Client: A histidine sits among leucines and isoleucines at the binding site on my target, an FDX-ACB domain-containing protein from the Parcubacteria group.

Target: MTKLVVDIKQEIIAIGCELHIDCVDELIQDGSKYSSLWGANIYPDKKIDFVSLINIRPKENNRSMEIQDEKIKEKVKNIIEKLLF

Starting nanobody: EVQLVESGGGVVQPGGSLRLSCAASGFTSDDDFMYWYRQAAGIERELIAAINYFGATDYVDSVKGRFTISRDNSENTMYLQMNSLRAEDTGLYYCARSDLSALLAGGPLYLIWGQGTLVTVSS

A model of the two together, with the target as the first chain:
């Protein structure tokens, strides 16, 4: 399992962090805004899950570790597949 | 202004346990991330565990299954339960805090730090 964070606005990825917040920090330093950043994980068989503590943001209607907005989830999936697969 | 004070460090034998505390005081928000870092002599601080206000947690692999981060929001206190301690766990343990509202508003990831508490694992 490899952790990653996707900037859905700039369509870039930080990957290989020990914690998702480490990848957030890299992207923020590179000019990303937190509101565009979503956490996910990839597995050796190219499966993707959308689970991270950074996804919990109740004021933006995400109350679980999984990305709840299907439109955001699909954007994250598409960016991962485009850039990594 | 938030201040963080760690406590609970000490000397313990390998395989032993310690519980660290990080008390937050001053103005705090209910929208934060809190962290434990550790620093061995001659090495940069490393993030080992994180927890958000709602209790969701994340760990580095080297401590996963041995350490448990938790928090009591009514006491503004975060904890690190450390079990099965090893010599390589020796170091200064720091708590840190960042504000999620500032991050969501486009601000940087800015950490406020405690002063550290020493953990020594030796036979």
């Amino acid at each position: 399992m490899t952790k990653l964070v996707v900037d859905i606005k700039q369509e870039i990825i930080a990957i290989g962090c020990e914690l998702h917040i480490d990848c957030v920090d890299e992207l923020i330093q590179d000019g990303s805004k937190y509101s565009s950043l979503w956490g996910a994980n990839i597995y050796p068989d190219k499966k993707i899950d959308f689970v991270s503590l950074i996804n919990i943001r109740p004021k933006e209607n995400n109350r679980s570790m999984e990305i709840q907005d299907e439109k955001i989830k699909e954007k994250v999936k598409n960016i991962i597949e485009k850039l990594l697969f | 202004e938030v201040q963080l004070v760690e406590s609970g460090g000490g000397v313990v034998q390998p395989g032993g346990s310690l519980r660290l505390s990080c008390a937050a005081s001053g103005f705090t928000s209910d929208d934060d991330f809190m962290y434990w870092y550790r620093q061995a002599a001659g090495i940069e601080r490393e993030l080992i565990a994180a927890i958000n206000y709602f209790g969701a947690t994340d760990y580095v692999d080297s401590v996963k299954g041995r350490f448990t981060i938790s928090r009591d929001n009514s006491e503004n206190t975060m904890y690190l339960q450390m079990n099965s301690l090893r010599a390589e766990d020796t170091g200064l343990y720091y708590c840190a805090r960042s504000d999620l509202s500032a991050l969501l508003a486009g601000g940087p990831l800015y950490l406020i730090w405690g002063q550290g508490t020493l953990v020594t694992v030796s036979s």

Consultant: That is the target's H20, numbering sequentially along each chain rather than by an antibody scheme. All structures and effects here come from computation, not experiment.

Client: Binder D58 forms a salt bridge with target K3, touches L19 and L53, and hydrogen-bonds to the H20 backbone. Binder L109 meets target D25. Gain, loss or no change from D58E with L109M?

Consultant: A predicted gain, making this the current lead. E58 gives up the salt bridge but adds packing and a hydrogen bond with target H20 itself, while M109 adds target I21. Longer reach may help at either position.

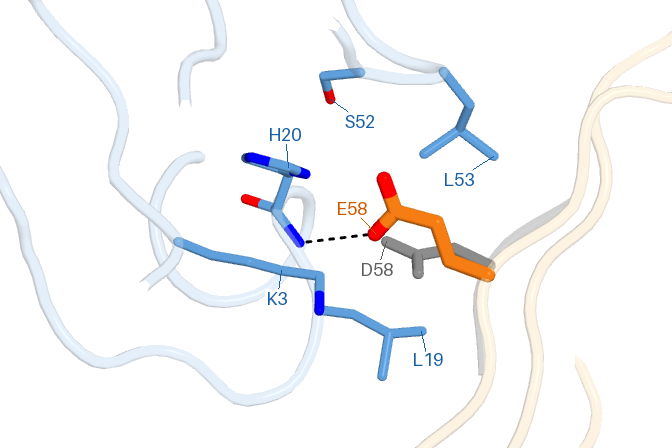
D58E beside target K3, H20 and L53, with the old side chain gray, the new orange and target residues blue. Each close-up shows one of several predicted models, with close polar atoms joined by dashes; some don't hold up in repeat predictions, and the text doesn't count them.

Client: Binder Y35 rests on target I21, and binder A56 on target L53 and M65. How would Y35W with A56M fare?

Consultant: Likely far worse than the current lead. No reliable binding pose emerges, perhaps because larger side chains crowd positions already in contact.

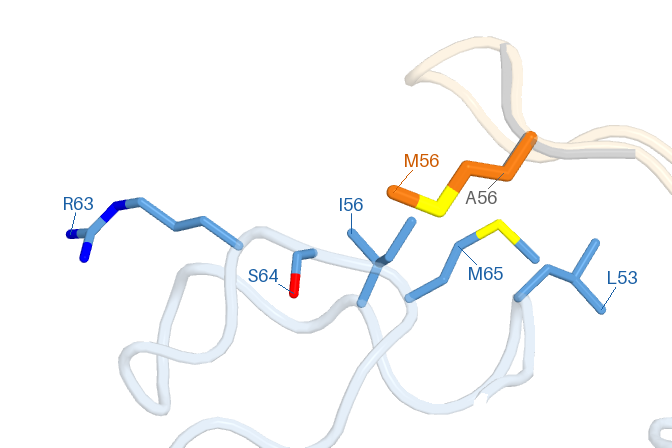
A56M, overlaid on the earlier design's pose, near target L53, I56 and M65.

Client: In CDR3, G106 grazes target K33, and M109 lies against target I21 and D25. Is G106Y with M109L expected to increase affinity?

Consultant: No; a large decrease is expected, with no dependable pose. Leucine was accommodated in the starting design, so I suspect the loss of glycine's small size or flexibility.

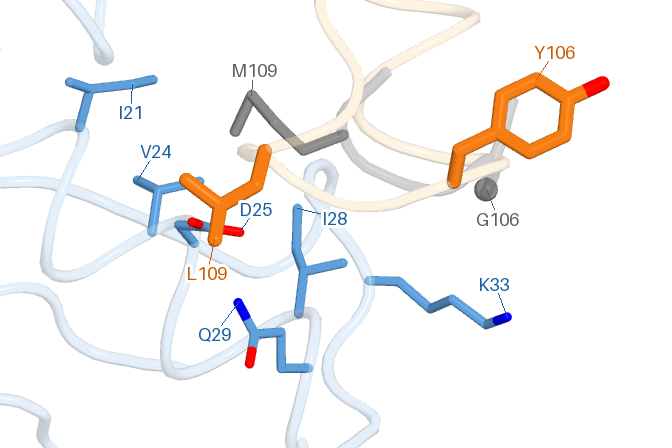
M109L and G106Y, overlaid on the earlier design's pose, near target I21, D25 and K33.

Client: E58S with G106H alters the binder's hydrogen-bonding partner for target H20 and the glycine near target K33. How does that variant bind?

Consultant: Far more weakly than the current lead, by prediction, and its placement is uncertain. Serine may fall short of H20, or histidine may distort CDR3.

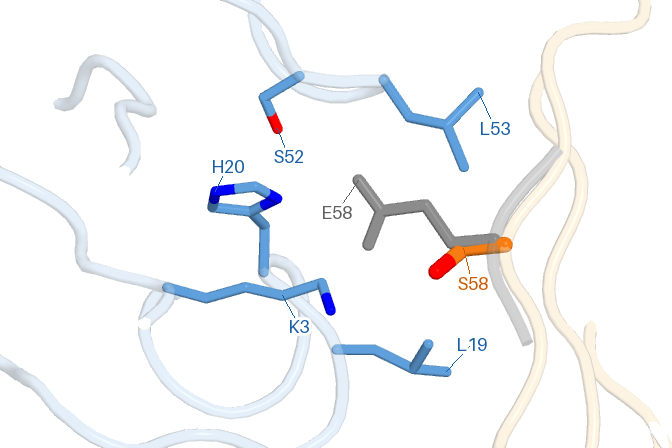
E58S beside target L19, H20 and L53.

Client: Binder N52 only brushes target L53 and I56. Would N52L make the binder better, with E58D and M109L restoring the original residues beside target H20 and D25?

Consultant: Probably not; it looks far worse. L52 packs against L53 and I56, but D58 keeps only target L19, and L109 only D25. The added hydrophobic contact apparently cannot offset those losses.

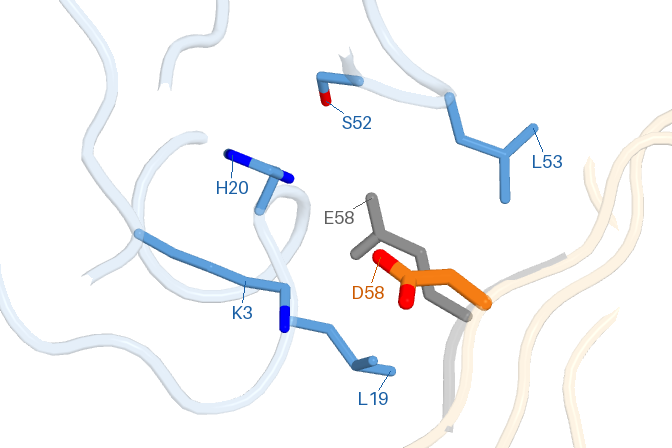
E58D beside target K3, L19 and H20.

Client: Binder L100 and L103 both lean on target Y34. What would you expect from L100S with L103H?

Consultant: Expect much weaker binding, with no settled pose. Polar replacements probably strip away the hydrophobic cover that suits the tyrosine ring.

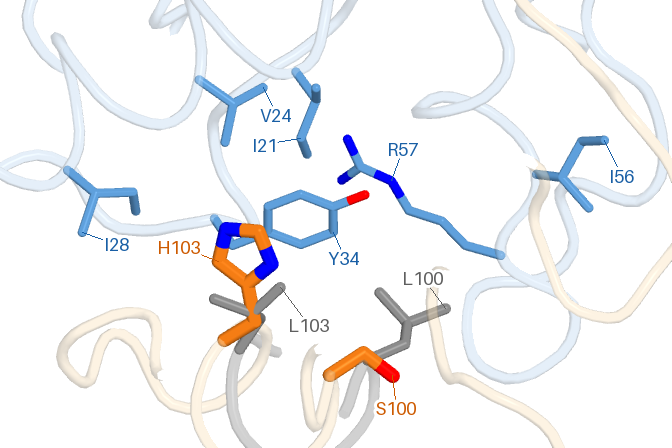
L100S and L103H near target I28, Y34 and R57.

Client: Binder F54 contacts target I56 and P58, while binder E58 engages target L19, H20 and L53. Gain, loss or no change from F54Y with E58A?

Consultant: Essentially no predicted change, so the current lead stays. Y54 keeps the same partners, while A58 retains only L19. The contacts don't explain why losing the hydrogen bonds costs so little, but glutamate seems dispensable in this pairing.

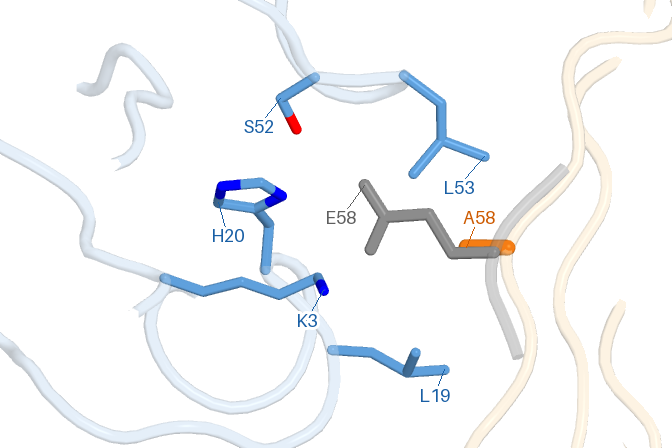
E58A beside target L19, H20 and L53.

Client: Binder L104 sits against target Y34, S35 and R57, and binder G107 skims target I28. How would L104H with G107L fare?

Consultant: Likely worse than the current lead. H104 keeps only Y34, L107 finds no steady partner, and binder S101 loses its hydrogen bond to target K59. CDR3 may be sitting less snugly.

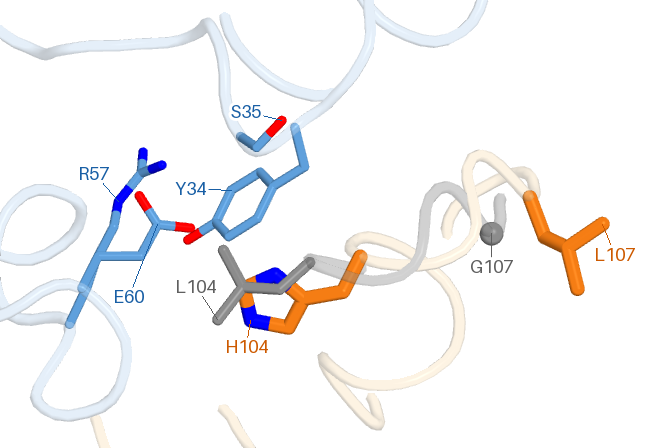
L104H and G107L with target Y34, S35 and R57.

Client: Is E58T with G106T expected to increase affinity, replacing the binder residues that bond to target H20 and graze target K33?

Consultant: No; a large decrease is expected, without a convincing pose. Since alanine was tolerated at binder position 58, suspicion falls on losing G106, though that mutation is not isolated.

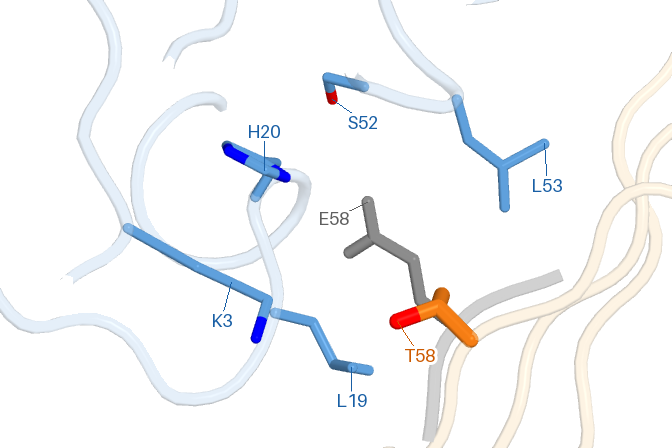
E58T beside target L19, H20 and L53.

Client: Binder A56 touches target L53 and M65, and binder L104 touches target Y34, S35 and R57. Describe binding with A56L and L104F.

Consultant: It is predicted to be far weaker. F104 keeps those partners, but L56 trades its own for target I56, and binder E46 comes near the like-charged target E18. Extra bulk may push the binder out of position.

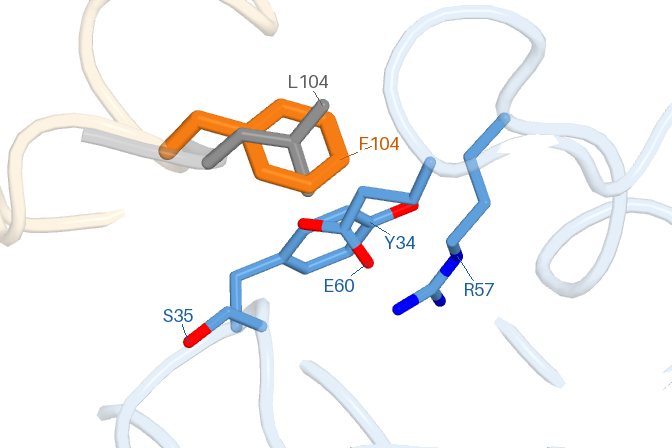
L104F beside target Y34, S35 and R57.

Client: Binder N52 lightly touches target L53 and I56, binder T57 has no steady contact, and binder M109 meets target I21 and D25. Would N52S, T57W and M109L make the binder better?

Consultant: Probably, yes, and all three carry into the current lead. S52 and L109 keep the same partners, and W57 just reaches target L53 and M65. Binder F33 and F54 actually lose some packing, so the contacts leave this gain unexplained.

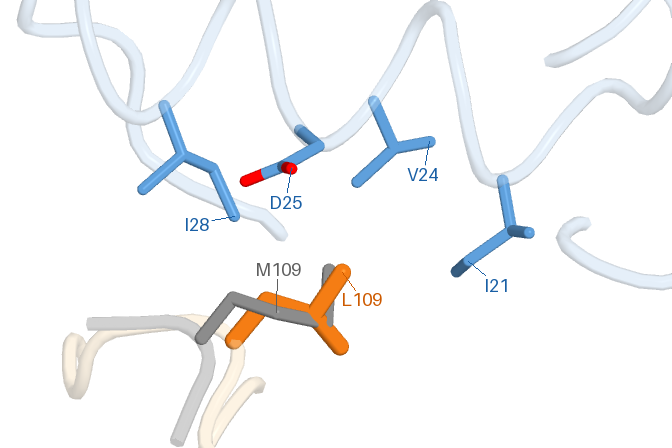
M109L beside target I21, V24 and D25.

Client: Binder F33 now rests on target L53, while binder F54 and Y59 graze target P58 and L19, respectively. What would you expect from F33T, F54S and Y59W?

Consultant: Most likely much weaker binding. No pose is trustworthy, and removing the aromatic ring from target L53 is one plausible cause.

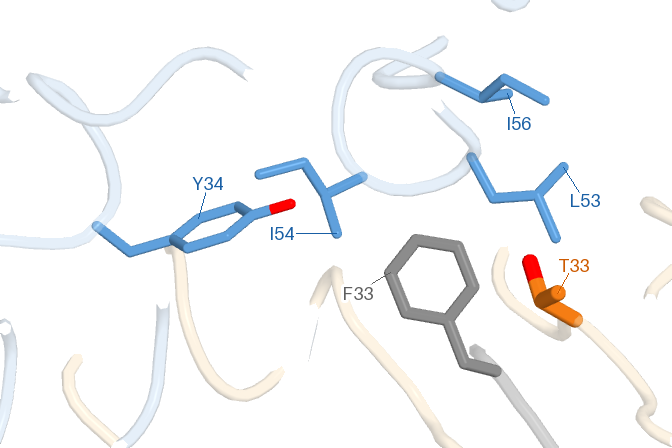
F33T near target Y34, L53 and I54.

Client: Binder D31 forms a salt bridge with target K59, and binder W57 brushes target L53 and M65. Gain, loss or no change from D31Q with W57M?

Consultant: A predicted loss. M57 remains marginal, and neutral Q31 merely packs against K59, which also loses its hydrogen bond from binder S101. The lysine probably prefers a negative partner, though losing tryptophan may matter too.

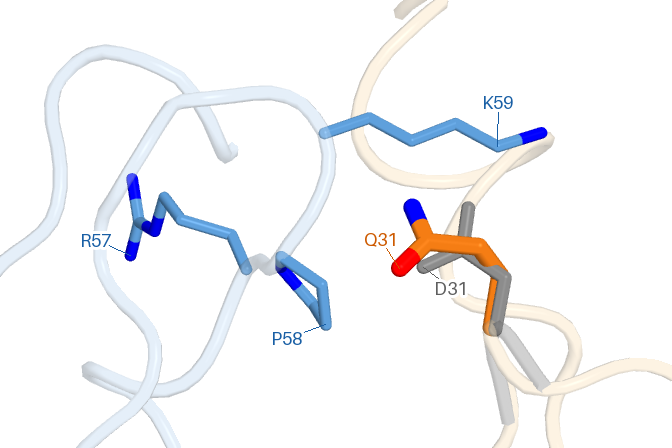
D31Q beside target R57, P58 and K59.

Client: How would the binder fare with D31W, at that same salt bridge, plus I51N, where isoleucine scarcely reaches target L53?

Consultant: Likely far worse than the current lead. W31 lies against target P58 and K59 without pairing charges, and N51 stays peripheral. Position 51 usually faces a nanobody's core, so a polar residue could also unsettle CDR2.

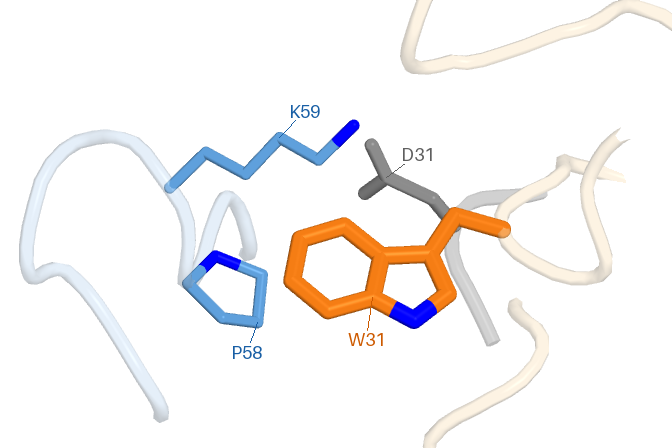
D31W beside target P58 and K59.

Client: Binder I51 and Y59 make only glancing contact with target L53 and L19, respectively. Is I51W with Y59N expected to increase affinity?

Consultant: No; a large decrease is expected. Both replacements remain peripheral, but binder E58 loses its packing on target L19 and H20 and its bond to the H20 backbone. These positions may support the shape of CDR2.

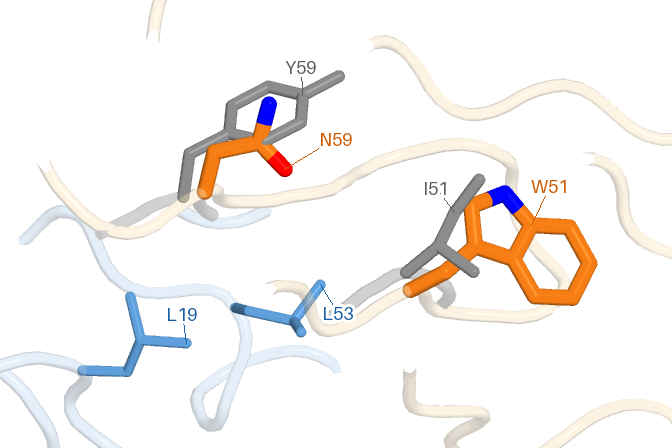
I51W and Y59N near target L19 and L53.

Client: Binder E58 hydrogen-bonds to target H20 and the L53 backbone, while binder Y59 and P108 skim target L19 and I28. Describe binding with E58W, Y59M and P108Y.

Consultant: It is computed to be far weaker, with no clear pose. Tryptophan may not fit where glutamate does, and losing proline could loosen CDR3.

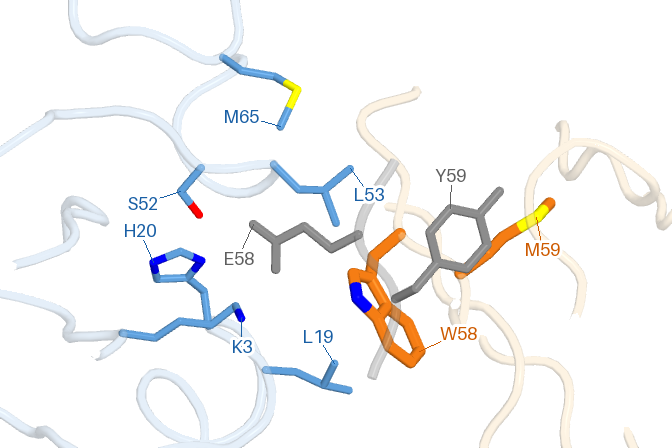
E58W and Y59M near target L19, H20 and L53.

Client: Binder Y35 covers target I21, and binder E58 nestles among target L19, H20 and L53. Would Y35I with E58L make the binder better?

Consultant: Probably not; it looks far worse, and cannot be placed reliably. Isoleucine may not reach I21, and leucine takes up room without offering side-chain hydrogen bonds.

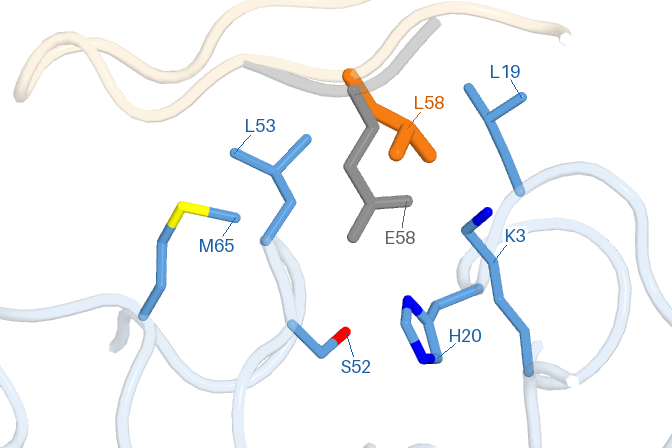
E58L, overlaid on the earlier design's pose, beside target L19, H20 and L53.

Client: Binder Y53 has no steady partner, and binder F54 only grazes target P58. What would you expect from Y53R with F54G?

Consultant: Expect stronger binding, probably, so this becomes the current lead. Neither new residue contacts the target steadily, leaving the cause unclear. Glycine might ease the CDR2 turn, and arginine suits an exposed position.

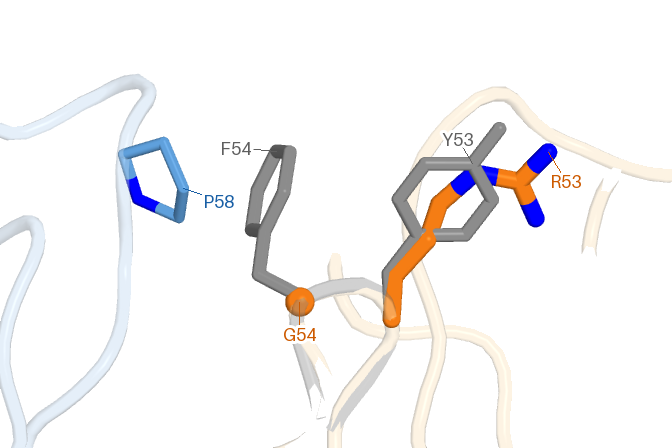
Y53R and F54G with target P58.

Client: Which design comes out best overall?

Consultant: That one, predicted to be far better than the start. It carries N52S, Y53R, F54G, T57W and D58E, with position 109 back to leucine.

Final design: EVQLVESGGGVVQPGGSLRLSCAASGFTSDDDFMYWYRQAAGIERELIAAISRGGAWEYVDSVKGRFTISRDNSENTMYLQMNSLRAEDTGLYYCARSDLSALLAGGPLYLIWGQGTLVTVSS

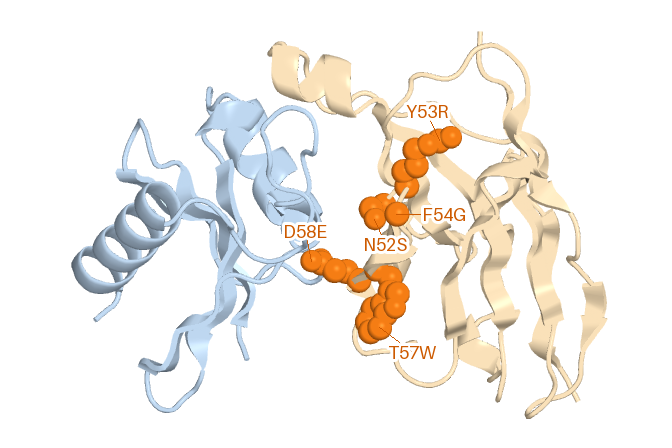
The whole final complex, with the target pale blue, the binder pale orange and side chains that differ from the start as orange spheres.

Client: So what does this target want from a binder?

Consultant: The predictions favor hydrophobic packing around a polar center. In the final model, binder E58 hydrogen-bonds to target H20, S52 and the L53 backbone, although alanine there held level alongside F54Y. The binder's aromatic F33 and Y35 cover target L53 and I21, its small A56 fits against target M65, and its framework L47 and V60 meet target L19.

In CDR3, they favor leucines at 100, 103 and 104 around target Y34, leucine or methionine at 109 against target I21 and D25, and serine at 101 bonding to target K59. An acid at binder position 31 also looks worth keeping, though its salt bridge is not among the final contacts.

They disfavor replacing binder G106, adding bulk at 56, making the CDR3 leucines polar, or disturbing I51 and Y59. Because the mutations came in groups, each preference for a single position remains an inference.